The starting design is a 118-residue nanobody (VHH) modelled against a DJ-1/PfpI family protein from Lactobacillales, whose sequence here may be a single domain. Every structure and outcome below comes from computation, with no binding measured in the laboratory.

Target sequence: MKTAVFLLLNEYADWEGAYLSSQLNQLTDWTVKTASIQKTIHSIGGFQTKVDYSINEIPLETELLVLIGGNSWHINSLEITNLIKNRLVAGKTVAAICGRVMSNIQTCLDSWKNKL

Starting nanobody: QVQLQESGGGLVQAGGSLRLSCAGSGRLSDNYAVAWFRQAPGKEREFVSSIDWDDGSTVYRDSVKGRFTIARDNAANAVYLQMNSLKPEDTAVYYCAAFDFRRFEFYWGQGTQVTVSS

The two are predicted to dock like this:
């Protein structure tokens, strides 16, 4: 059983993950879960969403981490940076559904790199 | 480019211990994390443990938590994996890898065989 975790921040873009999550969760060997900084968030479309995991609860063995864009990616977060860092070092897959709002992920990674 | 050399592998009975070493040449302490991976015959390479060279933070796969300990030695430019309570399922070639956070690339060692007999 493979798990895909969709990272959804407050004011997440409903449309970005809708197709992929629907397709993956219908596959026999996949399960879709959600995660966020806080337990309950609201989408841009106005849906209240209770996520399955906080950032620290996401299992390391998660097959796929999908980063969903939205209006909240302007916030620097050590938890999100460490999540992405740890997955990359573990050779695990991170996917970002790229749009103009997703550029902040690369900025966070570059900012962390500059601390060295 | 960092170059890595593993050592410390061997044959050990179940319940025994081994200590793997990964010595780096070049600037291992720069923008790197060091990780151990393992690969059993016919299986995919899997993550075992890592240590961030900057802040020393560690990560372990669930199946080795409490049994394996990763540590760094900045002066020796090296990383160690202490493996205790070894099980036959830990039998694999163990690879040391350095992950470069600037280039998003792995640099791999050549591997060392660990064999755990029942």
């Amino acid at each position: 059983m493979k798990t895909a975790v969709f990272l959804l921040l407050n004011e997440y873009a409903d449309w970005e993950g809708a197709y992929l999550s629907s397709q993956l969760n219908q596959l026999t060997d996949w399960t879709v879960k959600t995660a966020s900084i806080q337990k309950t968030i609201h989408s841009i479309g106005g849906f209240q969403t209770k996520v399955d995991y906080s950032i620290n609860e996401i299992p390391l063995e998660t097959e796929l981490l999908v980063l969903i864009g939205g209006n909240s990616w302007h916030i620097n977060s050590l938890e999100i940076t460490n999540l992405i860092k740890n997955r990359l070092v573990a050779g695990k897959t991170v996917a970002a559904i790229c749009g103009r709002v997703m550029s902040n992920i690369q900025t966070c990674l570059d900012s962390w790199k500059n601390k060295l | 480019q960092v170059q890595l050399q593993e050592s410390g592998g061997g044959l050990v009975q179940a319940g025994g211990s081994l200590r793997l070493s990964c010595a780096g040449s070049g600037r291992l302490s720069d923008n790197y994390a060091v990780a151990w991976f393992r690969q059993a015959p016919g299986k995919e390479r899997e993550f075992v443990s890592s240590i961030d060279w900057d802040d020393g933070s560690t990560v372990y796969r669930d199946s080795v938590k409490g049994r394996f300990t990763i540590a760094r030695d900045n002066a020796a430019n090296a990383v160690y994996l202490q493996m205790n309570s070894l099980k036959p399922e830990d039998t694999a070639v163990y690879y040391c890898a350095a992950f470069d956070f600037r280039r998003f690339e792995f640099y791999w060692g050549q591997g060392t065989q660990v064999t755990v007999s029942s």

Residues are numbered sequentially along each chain, without an antibody numbering scheme. The nanobody sits on a helical stretch of the target from Lys85 to Ala90, and on the nearby loop residues Leu60 and Gly91. Its Ala33 in CDR1 and Phe99, Phe101 and Phe106 in CDR3 gather around target Val89, while its framework residues Phe37 and Phe47 cover target Ala90. In CDR2, Asp52 and Asp55 form salt bridges with target Lys85, and Val59 rests against target Leu60 and Asn86. From CDR3, Arg102 reaches target Lys113, and Phe104 meets target Leu88 and Leu109.

Each variant is made from the working design, the best one so far, and compared with it. All mutations are in the nanobody.

## Variant 1: F99Y

Phe99 in CDR3 lies against target Leu88 and Val89, and F99Y adds a hydroxyl to its ring. The mutation is expected to enhance affinity and enters the working design. Tyr99 keeps the same hydrophobic partners, so the contacts alone do not explain the gain.

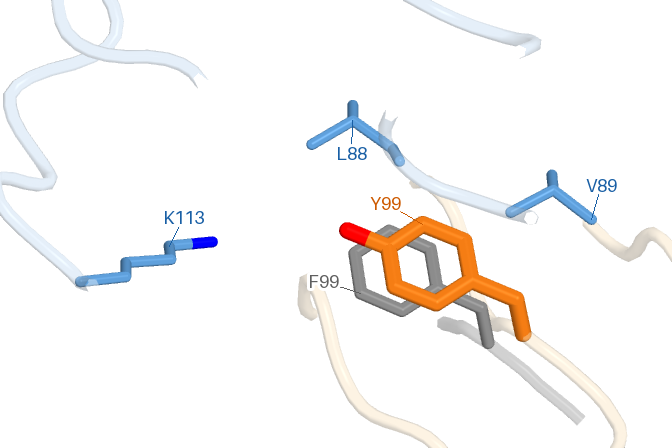
F99Y beside target Leu88, Val89 and Lys113, with the old side chain in gray, the new one in orange and target residues in blue. Here and below, any dashes link polar atoms that lie close in one sampled model; the description keeps to bonds found in a majority of the models.

## Variant 2: F106H

F106H puts a smaller, polar ring in place of CDR3 Phe106, which touches target Val89 and Gly91. Affinity is expected to be enhanced, and the working design now carries F99Y and F106H. His106 forms a hydrogen bond to the backbone of target Val89. The likely advantage is that it satisfies a polar group to which phenylalanine can offer no such bond.

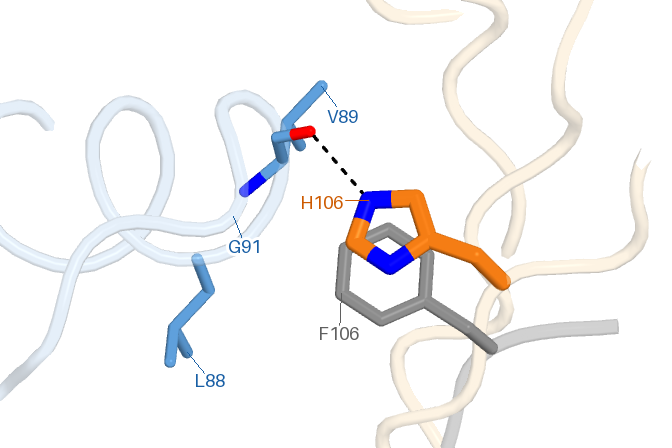
F106H with target Leu88, Val89 and Gly91.

## Variant 3: S29D

Ser29 in CDR1 has no lasting contact with the target, and S29D gives it a negative charge. Expected affinity is essentially unchanged, so the mutation is set aside. Asp29 finds no steady partner either, which probably explains its lack of effect.

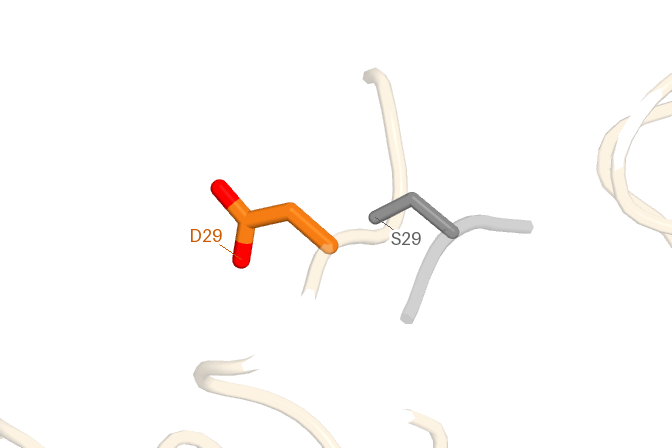
S29D, with no target residue near enough to be drawn.

## Variant 4: D52A

D52A removes the CDR2 carboxylate that pairs with target Lys85. This is expected to leave affinity about level, and the working design keeps Asp52. Ala52 makes no consistent contact, but nanobody Asp54 gains a salt bridge to Lys85. One acidic residue in the loop appears able to stand in for another.

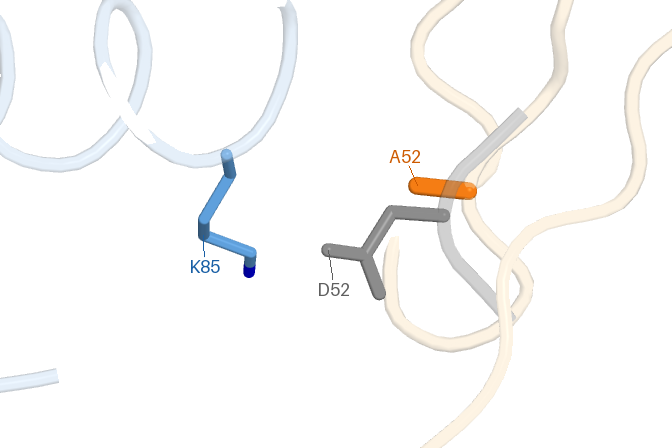
D52A with target Lys85.

## Variant 5: F104M

In the working design, CDR3 Phe104 leans on target Leu88 and Leu116. F104M trades its ring for a flexible hydrophobic chain. No appreciable change in affinity is expected, and Phe104 stays. Met104 loses Leu116 but retains Leu88, which may be the more important partner.

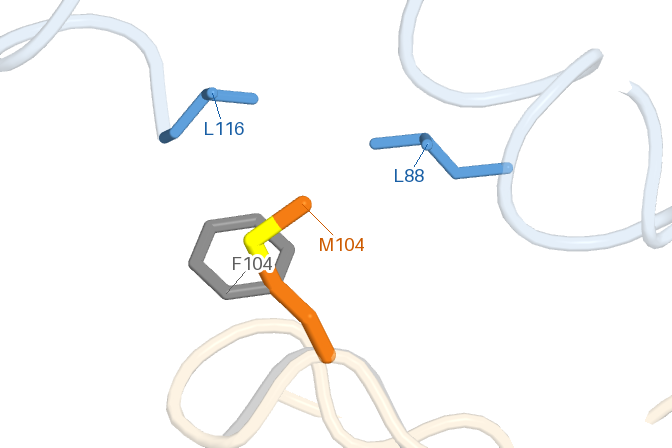
F104M with target Leu88 and Leu116.

## Variant 6: D52G, Y99S and F104Y

D52G deletes the side chain paired with target Lys85, Y99S removes the ring on target Leu88 and Val89, and F104Y adds a hydroxyl to the ring on target Leu88 and Leu116. Together they are expected to reduce affinity sharply, and none is kept. The model cannot place this nanobody reliably, so its contacts are unknown. Lost hydrophobic packing at position 99 and a more flexible CDR2 are plausible causes, but they cannot be separated.

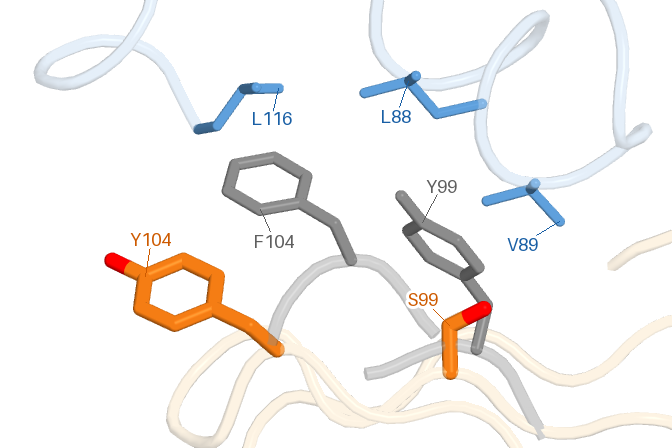
F104Y and Y99S laid onto the earlier design's pose, with target Leu88, Val89 and Leu116.

## Variant 7: A35L

Ala35 in CDR1 only grazes target Val89, and A35L extends it into a larger hydrophobic group. A large reduction in affinity is expected, so alanine remains. No dependable bound arrangement emerges. Leucine may simply not fit, since a light contact need not mean there is space to fill.

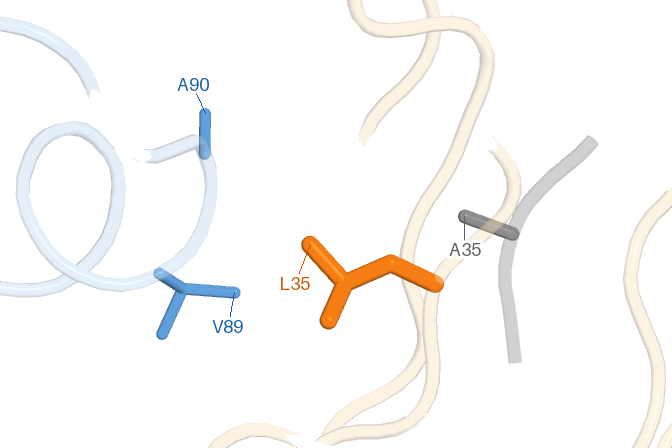
A35L with target Val89 and Ala90.

## Variant 8: S50D, Y99M and F101L

S50D charges a CDR2 serine that brushes target Val89. Y99M replaces the ring on target Leu88 and Val89, and F101L replaces the CDR3 ring on target Lys85 and Val89. The combination is expected to reduce affinity greatly and is dropped. Its placement is too uncertain to read contacts from. Burying a charge beside a valine could be costly, as could losing both rings.

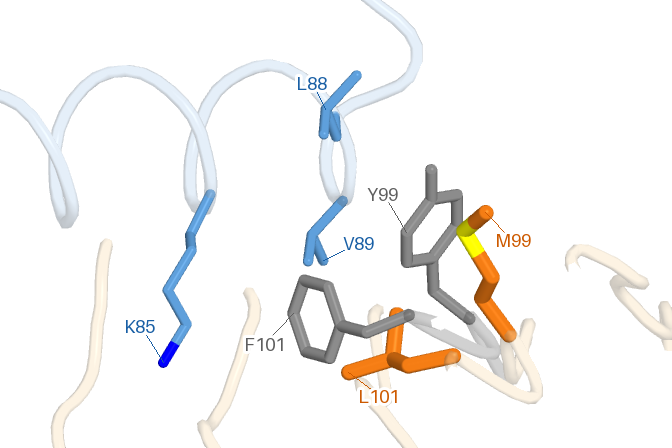
Y99M and F101L overlaid on the earlier design's pose, with target Lys85, Leu88 and Val89.

## Variant 9: S50F

S50F alone swaps the small serine at the edge of target Val89 for a bulky aromatic ring. It is expected to reduce affinity severely, and the working design stands. The prediction settles on no trustworthy complex. Phenylalanine suits valine chemically, so crowding is the likelier problem.

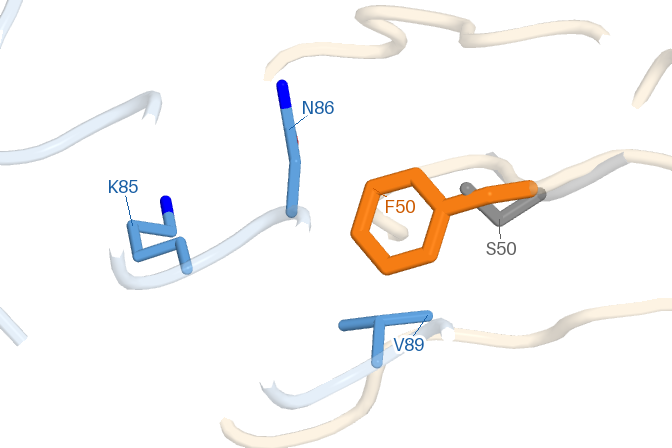
S50F laid onto the earlier design's pose, with target Lys85, Asn86 and Val89.

## Variant 10: D52E, V59T and F101M

D52E lengthens the acid paired with target Lys85. V59T adds polarity where CDR2 meets target Leu60 and Asn86, and F101M removes the ring against target Lys85 and Val89. Expected affinity is much reduced, and the variant is discarded. With no reliable model of the complex, the cause is unclear, though several modest changes in fit may add up.

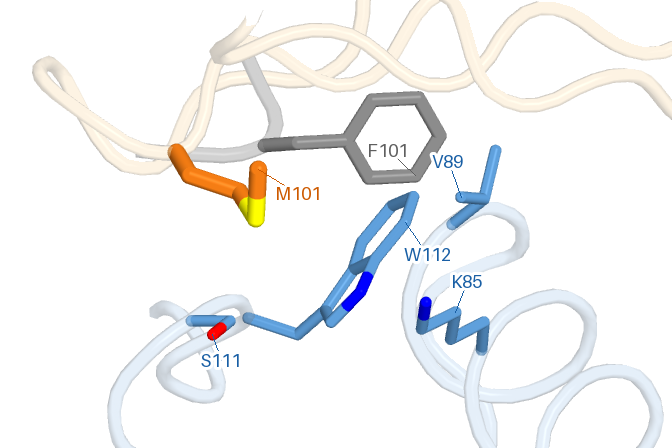
F101M with target Lys85, Val89, Ser111 and Trp112.

## Variant 11: D52E, V59L and F104Y

These mutations each enlarge a side chain: Asp52 at target Lys85, Val59 at target Leu60 and Asn86, and Phe104 at target Leu88 and Leu116. The set is expected to reduce affinity and is not adopted. Glu52 keeps the salt bridge and Leu59 keeps both neighbours, while Tyr104 leaves its former partners for target Leu109. Losing the Leu88 contact may contribute, although F104Y is not tested alone.

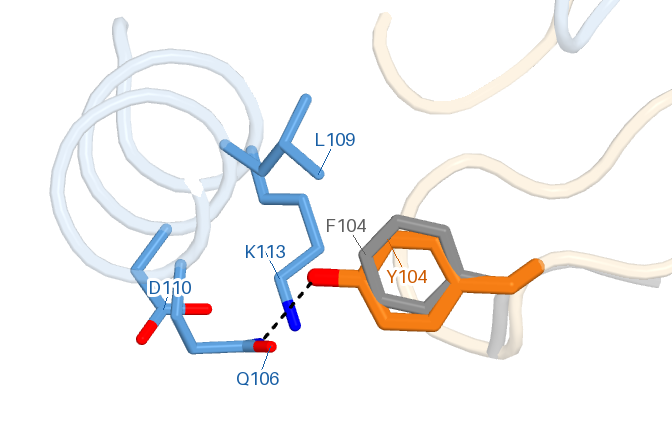
F104Y with target Gln106, Leu109, Asp110 and Lys113, the old binder laid onto the new pose.

## Variant 12: S50I

S50I introduces a branched hydrophobic side chain where Ser50 lightly touches target Val89. The mutation is expected to reduce affinity steeply, so serine is retained. Again the nanobody has no well-defined placement. Taken with S50F, this suggests that position 50 has little spare room, or that the serine hydroxyl itself matters.

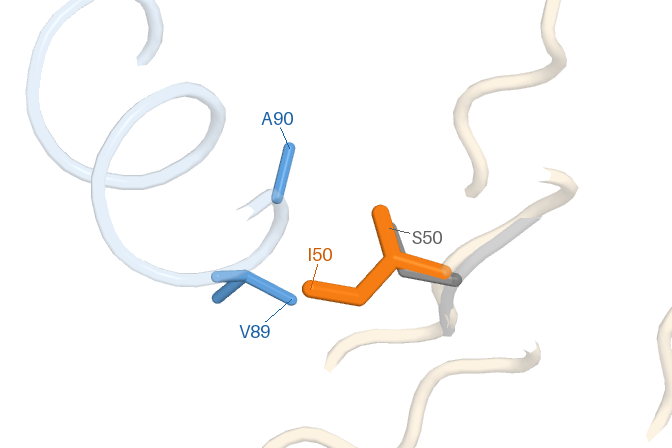
S50I overlaid on the earlier design's pose, with target Val89 and Ala90.

## Variant 13: F101L, F104L and H106K

Three CDR3 rings are replaced here: Phe101 on target Lys85 and Val89, Phe104 on target Leu88 and Leu116, and His106, which hydrogen-bonds to the target Val89 backbone. Reduced affinity is expected, and the working design is unchanged. Lys106 preserves the hydrogen bond. Leu101 keeps target Lys85 but exchanges Val89 for Trp112, and Leu104 only skims target Leu88 and Trp112. Looser packing on the helix is a reasonable inference, without singling out one mutation.

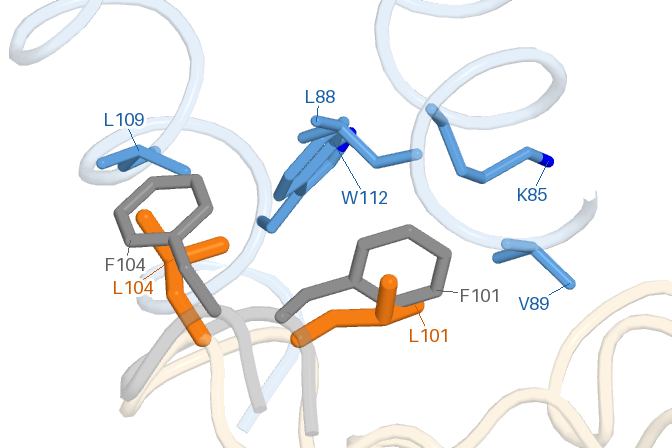
F101L and F104L with target Lys85, Leu88, Val89, Leu109 and Trp112, the old binder laid onto the new pose.

## Variant 14: V59Q

Val59 sits against target Leu60 and Asn86, and V59Q substitutes a longer side chain ending in an amide. Affinity is expected to stay much the same, so the mutation is not carried forward. Gln59 lies along Asn86 and hydrogen-bonds to its backbone, but gives up Leu60. The polar gain and the hydrophobic loss may roughly cancel.

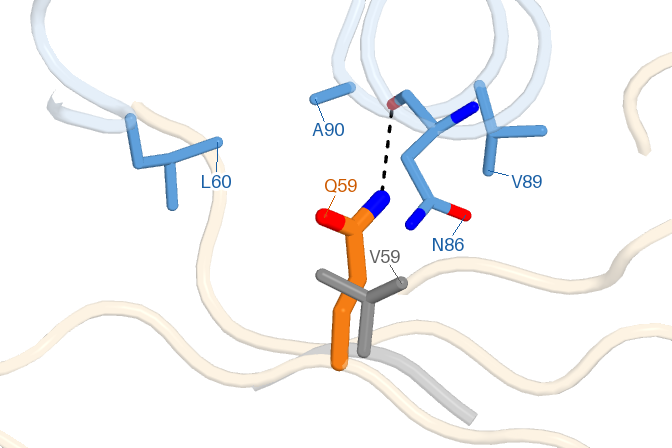
V59Q with target Leu60, Asn86, Val89 and Ala90.

## Variant 15: D52E, Y99V and F104L

D52E extends the partner of target Lys85. Y99V shrinks the side chain on target Leu88 and Val89, and F104L shrinks the one on target Leu88 and Leu116. This variant is expected to reduce affinity substantially and is left behind. Glu52 makes only glancing contact with target Lys85 and Asn86, without a salt bridge. Val99 holds only Val89, and Leu104 scarcely reaches Leu88. All three positions lose contact, and they may share responsibility.

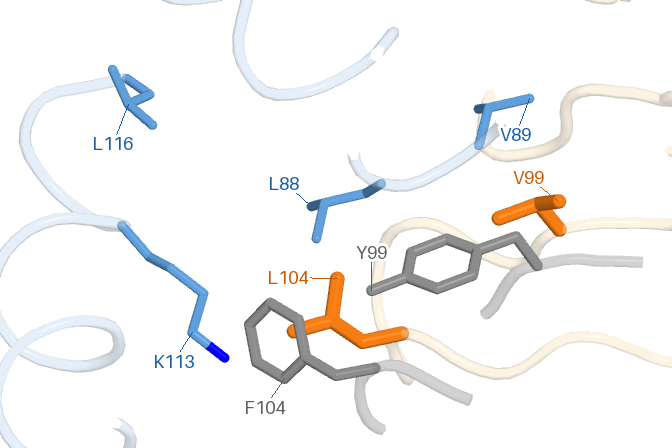
F104L and Y99V with target Leu88, Val89, Lys113 and Leu116.

## Variant 16: S29D, D52N and V59Y

S29D charges the CDR1 serine that has no steady partner, D52N neutralizes the acid paired with target Lys85, and V59Y places a ring where valine meets target Leu60 and Asn86. The trio is expected to enhance affinity, and all three join the working design.

Asp29 still has no stable contact. Asn52 lightly touches target Lys85, Asn86 and Val89, while nanobody Asp54 takes up the salt bridge. Tyr59 keeps both of valine's partners, perhaps covering them more broadly. That is a tempting explanation because S29D and D52A are each neutral alone, but neither V59Y nor D52N is tested separately.

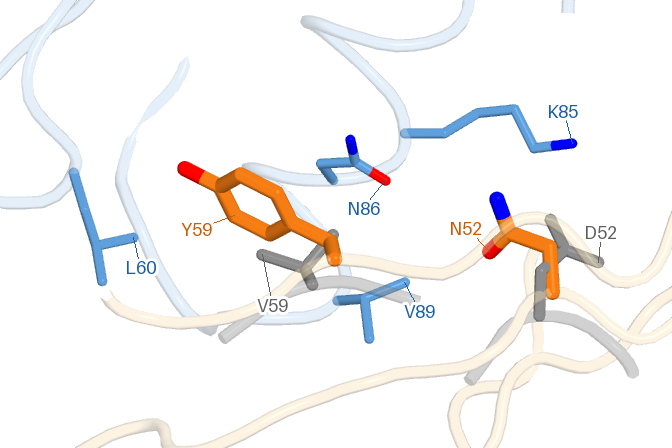
V59Y and D52N with target Leu60, Lys85, Asn86 and Val89.

## The resulting design

Variant 16 is the best overall, carrying S29D, D52N, V59Y, F99Y and F106H. Together these are expected to enhance affinity greatly over the start, although the predicted interface is only moderately confident.

Final nanobody: QVQLQESGGGLVQAGGSLRLSCAGSGRLDDNYAVAWFRQAPGKEREFVSSINWDDGSTYYRDSVKGRFTIARDNAANAVYLQMNSLKPEDTAVYYCAAYDFRRFEHYWGQGTQVTVSS

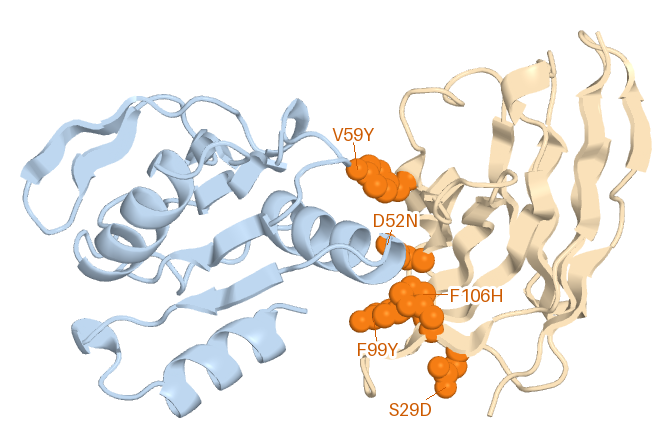
The whole final complex, with the target in pale blue, the nanobody in pale orange and side chains that differ from the start as orange spheres.

The predictions favor a binder that covers target Leu88, Val89 and Ala90 with hydrophobic, largely aromatic side chains. Nanobody Ala33, Tyr99 and Phe101 surround Val89, Phe37 and Phe47 cover Ala90, and either phenylalanine or methionine at position 104 serves against Leu88. Tyrosine is preferred to phenylalanine at 99, and histidine to phenylalanine at 106, where it can hydrogen-bond to the target backbone. In CDR2, the favored design offers target Lys85 an acidic partner, which need not be at 52, and spans target Leu60 and Asn86 with Tyr59.

The predictions also favor keeping nanobody Ala35 and Ser50 small beside target Val89. They argue against adding bulk at either position, and against combinations that strip the rings from positions 99 or 101, although those losses are seen only alongside other mutations.